Interviewer: The target is a DinB family protein from Bacteroidota: MGRPDLSRVPEWYHGYINKVQEDDLSAAFKNQSAGFLKFLEELPDAKLDYRYADGKWTVKEVLQHIIDAERIFAYRALRFARKDNTPLPGFDENEYAKNAIVSNRNWNEMIAEFSALRKSTELMFASFSSDELESTGIASEKQVYVLGIGFIIVGHAAHHRDIIKERYL

The starting minibinder is: MLNEREQKVLDEFTDKIKKRGNFTLKEALEEFFDYLNEQFAPGGSEERQAKVFDAFEEIIKEELKRRSQ

Designer: All structures and binding effects here are computed, not measured.

Interviewer: In the binder, F33 on helix 2 rests against the target's W12, G15 and Y16, and A50 on helix 3 against W12. Before I put F33Y+A50P on the order sheet, does it hurt binding?

Designer: Yes, predicted binding suffers badly, and no reliable bound arrangement emerges. Proline lacks the backbone NH a helix needs, so it may disrupt helix 3, but the two mutations aren't separated here.

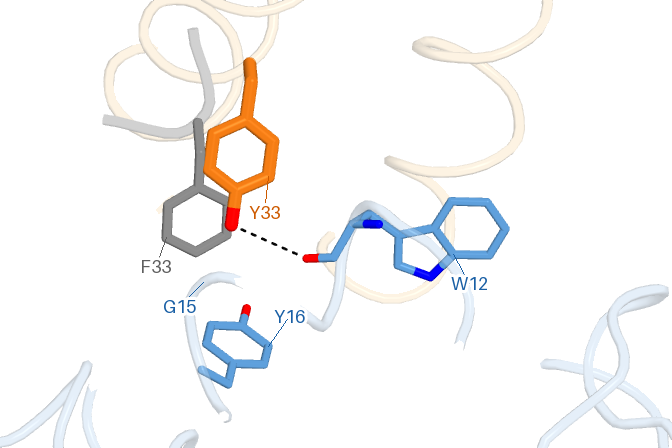
F33Y beside target W12, G15 and Y16, with the old side chain gray, the new one orange and the target blue. In every panel, a dashed line is a polar contact in that particular model; some don't hold up in repeat predictions, and the text doesn't count them.

Interviewer: On helix 3, binder E47 forms a salt bridge with target R76 and hydrogen bonds with S140 and the F91 backbone. Binder F53 lies against target E11 and W12. Does E47K+F53Y damage the interface?

Designer: Yes, the predictions have it weakening. Y53 keeps the same neighbours, while K47 only grazes S140. Putting a positive charge near R76 is the likelier cause.

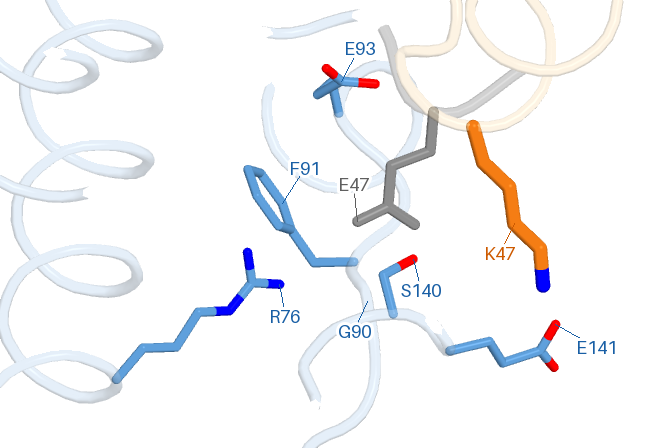
E47K with target R76, F91, E93 and S140.

Interviewer: Binder F40, ending helix 2, makes a backbone hydrogen bond to target K56. Binder E46, on helix 3, hydrogen-bonds to target H65, H156 and H160. Is F40L+E46Q less sticky?

Designer: Much less, by prediction, with no dependable placement on the target. Glutamine removes a charge that may suit those histidines, though F40L could contribute too.

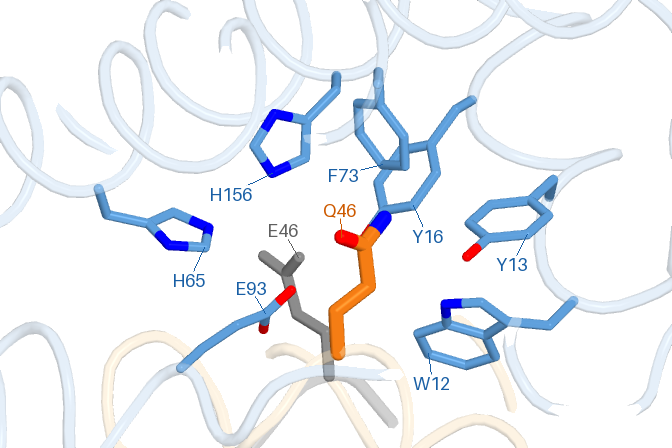
E46Q with target Y16, H65, E93 and H156.

Interviewer: G44, in the binder's loop between helices 2 and 3, brushes target W57, E93 and N94. Q49, on helix 3, leans on target W12. Does G44A+Q49M raise, lower or preserve binding?

Designer: It raises predicted binding greatly, and this candidate becomes the parent. M49 still lies on W12, and A44 only skims W57 and N94. Methionine may suit the indole ring better than a polar amide, and alanine may steady the loop, but neither can claim the credit alone.

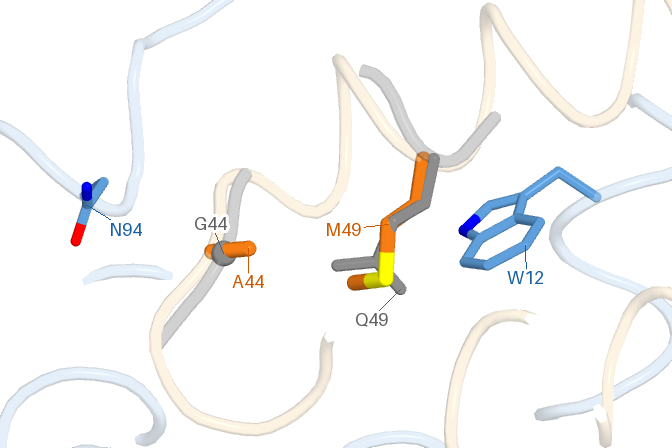
G44A+Q49M with target W12 and N94.

Interviewer: Further along helix 3, binder D54 forms a salt bridge with target K142, and E57 sits against the like-charged target E11. Which way does affinity move with D54V+E57S?

Designer: Sharply downward in the model. S57 hydrogen-bonds to E11, and binder K61 pairs with it too, but V54 has no lasting contact and the E47 bridge to R76 disappears. The lost bridges probably outweigh the gains.

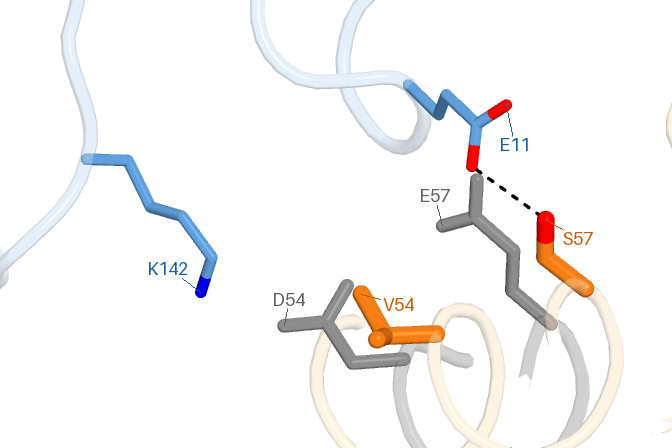
D54V+E57S with target E11 and K142.

Interviewer: Back to binder F33, over target W12, G15 and Y16. Would F33Y by itself hurt binding?

Designer: Yes, predicted binding drops. Tyrosine touches the same residues, so the contacts don't explain it. Its hydroxyl may be partly buried without a partner.

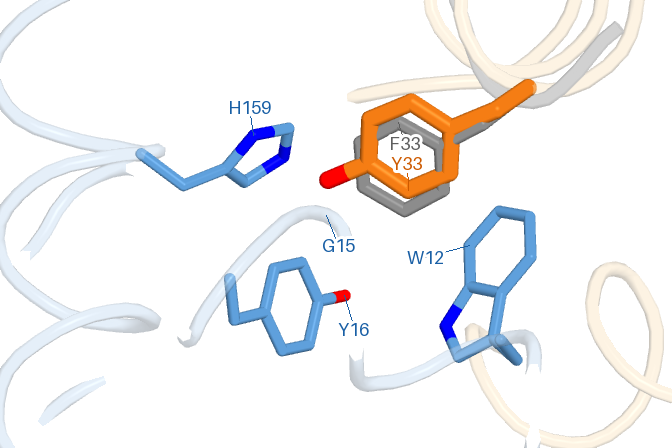
F33Y with target W12, G15, Y16 and H159.

Interviewer: The parent's M49 rests on target W12. Does M49F damage the interface?

Designer: Yes, severely, going by the prediction, which finds no convincing bound position. A rigid ring may not fit where a flexible chain does.

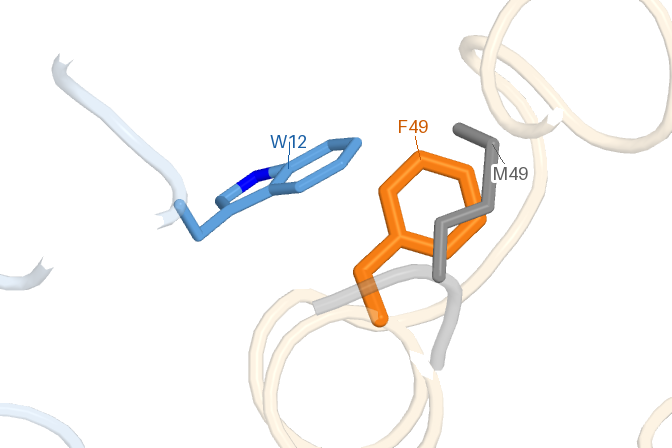
M49F beside target W12.

Interviewer: G43, in the binder's loop, lightly touches target G55, W57 and N94. Does G43L make the binder less sticky?

Designer: Yes, it's expected to be far less sticky. L43 only grazes W57 and N94, while binder E46 stops pressing on H65 and gains a hydrogen bond to Y16. The turn may need glycine's backbone freedom to position E46.

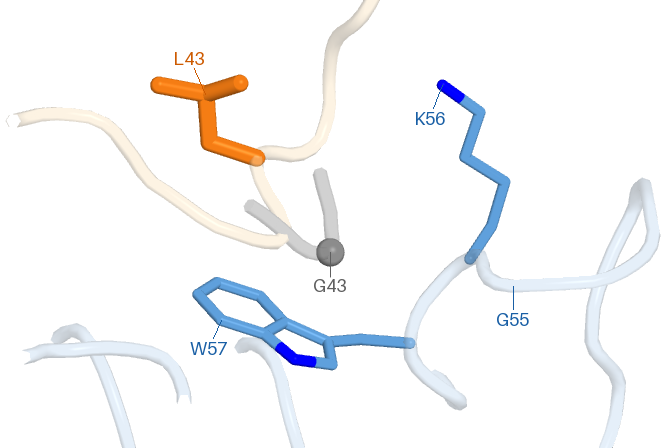
G43L with target G55, K56 and W57.

Interviewer: The parent still has F33 against target W12, G15 and Y16. Does F33W raise, lower or preserve binding?

Designer: It raises it in the model, so this is the new parent, carrying G44A+Q49M along. W33 keeps those contacts, reaches K19 and H159, and hydrogen-bonds to the W12 backbone. The indole covers more surface, and its NH apparently finds the partner that tyrosine's hydroxyl lacked.

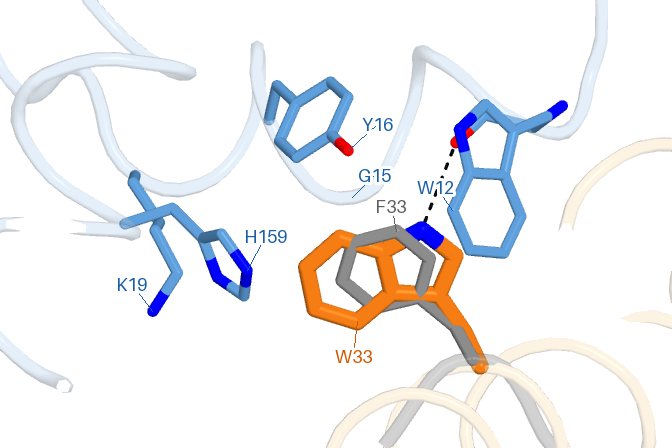
F33W with target W12, G15, Y16, K19 and H159.

Interviewer: Binder E46 hydrogen-bonds to target H65, H156 and H160. Where does affinity go with E46Y?

Designer: Steeply down, as computed. Y46 lies against H65, E93 and H160, but among the histidines it bonds only to H160. Neighbouring E47 also loses its bridge to R76. A bulky neutral ring seems a poor substitute for a compact carboxylate.

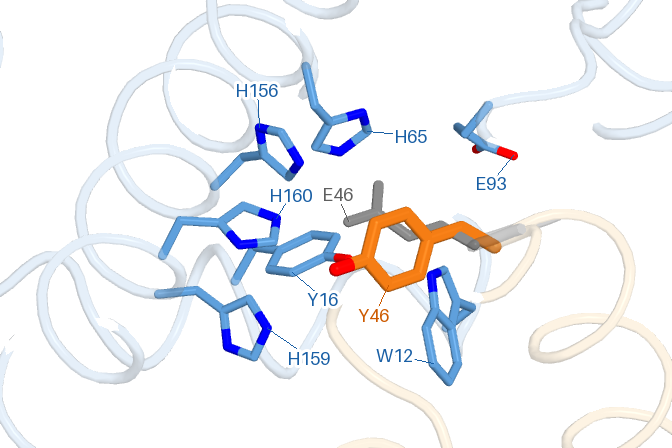
E46Y with target H65, E93, H156 and H160.

Interviewer: Binder A44 skims target W57 and N94, and F53 lies on E11 and W12. Before I order A44T+F53I, does it hurt?

Designer: Yes, modelled binding suffers. I53 keeps its neighbours and T44 just brushes W12 and E93. However, binder P42 loses target Y52 and Y168, and F40 loses its bond to K56. The loop seems to shift, and either mutation could be responsible.

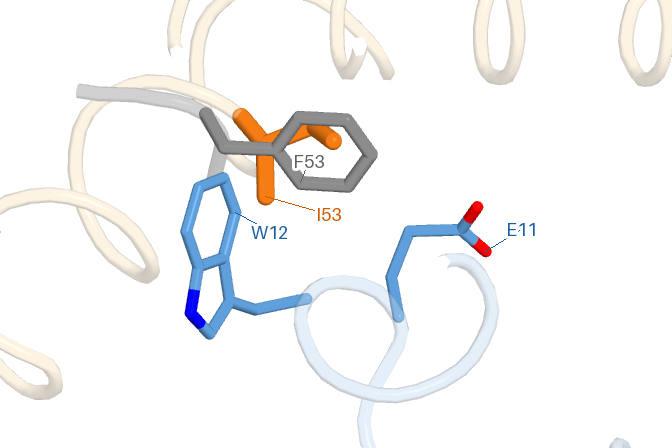
F53I with target E11 and W12.

Interviewer: M49 still sits on target W12. Now that the parent has W33, does M49F damage the interface?

Designer: Yes, the predicted loss is again large. This time F49 settles on W12, but binder E46 no longer presses against H65. The ring may nudge the start of helix 3 out of place.

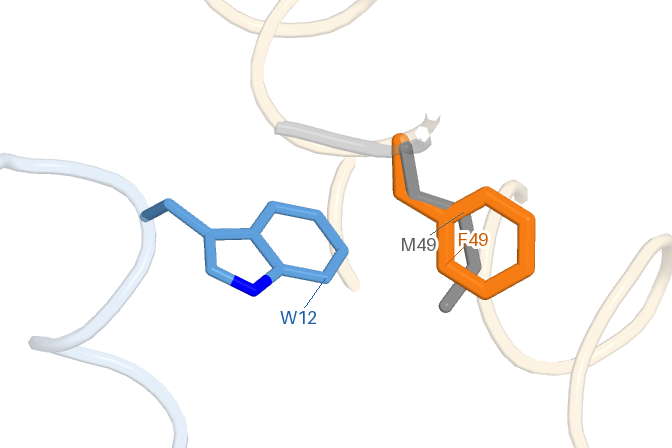
M49F beside target W12.

Interviewer: What about E46Q alone, at the binder residue bonded to target H65, H156 and H160? Is it less sticky?

Designer: Far less, the model says. Q46 leaves the histidines and bonds to Y16 and E93 instead. Glutamine is nearly glutamate's shape, so the carboxylate itself appears to matter.

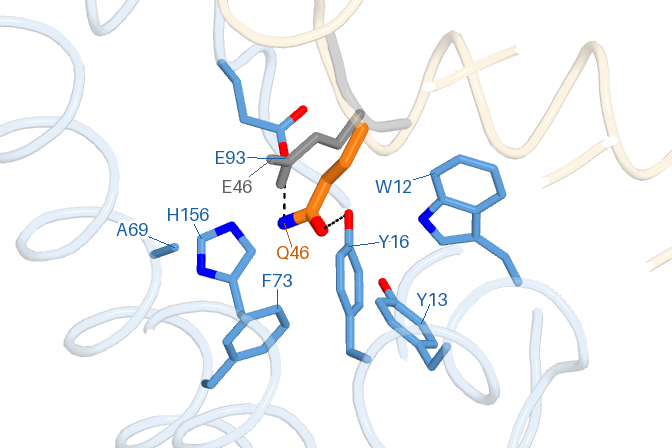
E46Q with target Y16, E93 and H156.

Interviewer: Binder L29, on helix 2, makes only glancing contact with target E11, while E47 pairs with R76 and bonds to F91 and S140. Does L29F+E47V raise, lower or preserve binding?

Designer: It lowers computed binding. F29 now rests on E11, but V47 retains only contact with G90, and the binder loosens at K56, Y52 and Y168. Losing glutamate's polar partners fits the earlier E47K result, although neither candidate isolates position 47.

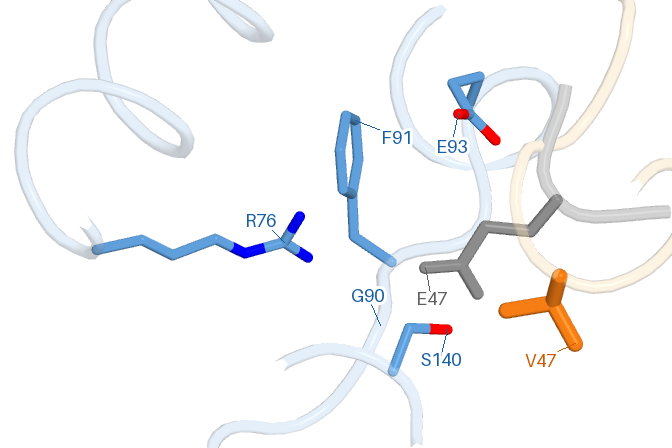
E47V with target R76, G90, F91, E93 and S140.

Interviewer: Binder F53 covers target E11 and W12. Which direction does affinity take with F53M?

Designer: Downward, by prediction. M53 touches the same residues, yet binder F40, P42 and S45 lose contacts with K56, Y168 and E93, respectively. Phenylalanine's flat ring may brace the binder against W12 better than a flexible chain.

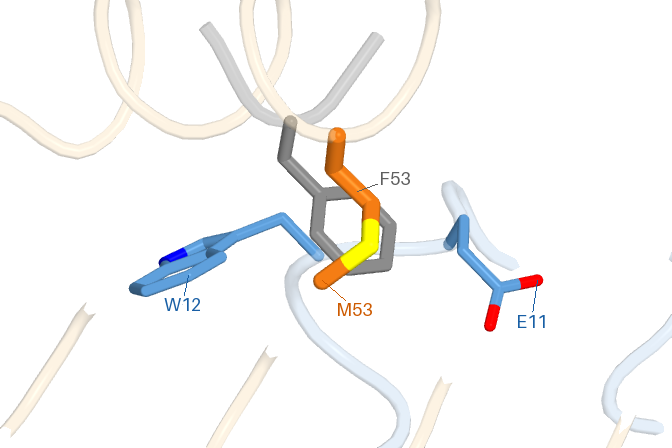
F53M with target E11 and W12.

Interviewer: Binder W33 spans target W12, G15, Y16, K19 and H159, and A50 tucks against W12. Would W33Y+A50Y hurt binding?

Designer: Yes, heavily, in the prediction. Y33 keeps only W12 and G15. Y50 extends to Y13 and K142, but the binder's N37, F40 and A41 lose backbone bonds to R167 and K56. Tyrosine at 33 has already fared poorly, and bulk at 50 may also lever the binder away.

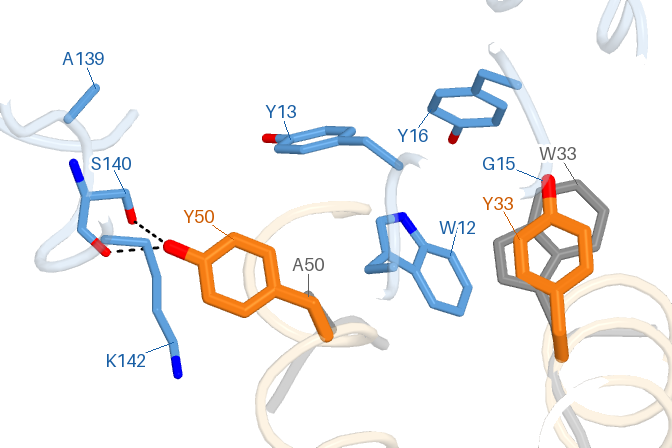
W33Y+A50Y with target W12, Y13, G15, Y16 and K142.

Interviewer: Take binder E46 again, bonded to target H65, H156 and H160. Does E46L damage the interface?

Designer: Yes, predicted binding falls, though less than with glutamine or tyrosine. L46 nestles among Y13, Y16, H65, F73, F91 and H156 without hydrogen-bonding to the histidines, and binder W33 loses K19 and H159. Nonpolar contact with that aromatic lining probably repays part of the loss.

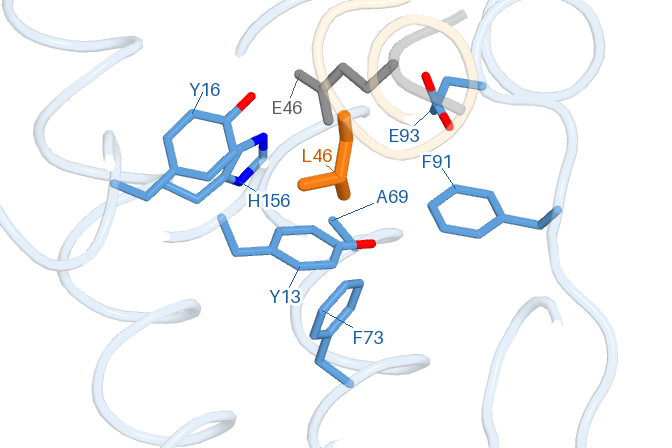
E46L with target Y13, Y16, F73, F91 and H156.

Interviewer: Which design comes out best?

Designer: The one carrying F33W+G44A+Q49M. It is predicted to bind far better than the start, with a confidently modelled interface: MLNEREQKVLDEFTDKIKKRGNFTLKEALEEFWDYLNEQFAPGASEERMAKVFDAFEEIIKEELKRRSQ

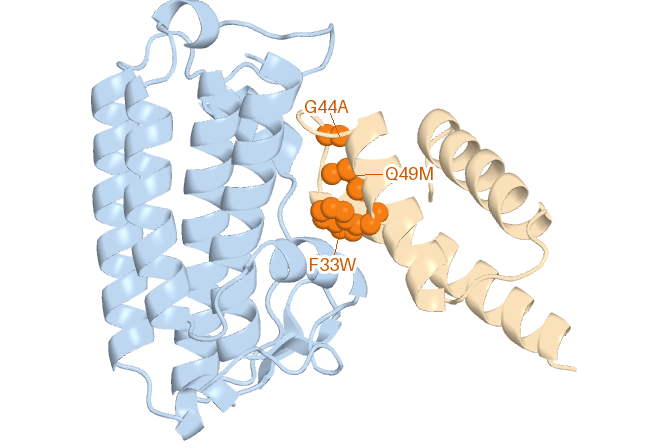
The final complex, with the target pale blue, the binder pale orange and the mutated side chains as orange spheres.

Interviewer: So what does this target want from a binder?

Designer: The predictions favor a glutamate at binder position 46, reaching target H65, H156 and H160. Every replacement tried there does worse. They also favor acidic side chains at 47 and 54, facing target R76 and K142, although that evidence comes from paired mutations.

Around target W12, they favor well-fitted nonpolar side chains: tryptophan at 33, whose NH can also bond to the backbone, flexible methionine at 49, small alanine at 50 and phenylalanine at 53. The loop does best with glycine at 43 and alanine at 44, the latter having arrived together with M49. In that arrangement, binder P42 sits among target Y52, W57, V62, I163 and Y168, while the binder's backbone from 37 to 41 bonds to K56 and R167.

They argue against tyrosine at 33, phenylalanine at 49, leucine at 43 and, more tentatively, proline or bulk at 50. Extra local contact is no bargain in these models when the histidine bonds or the loop's hold are lost.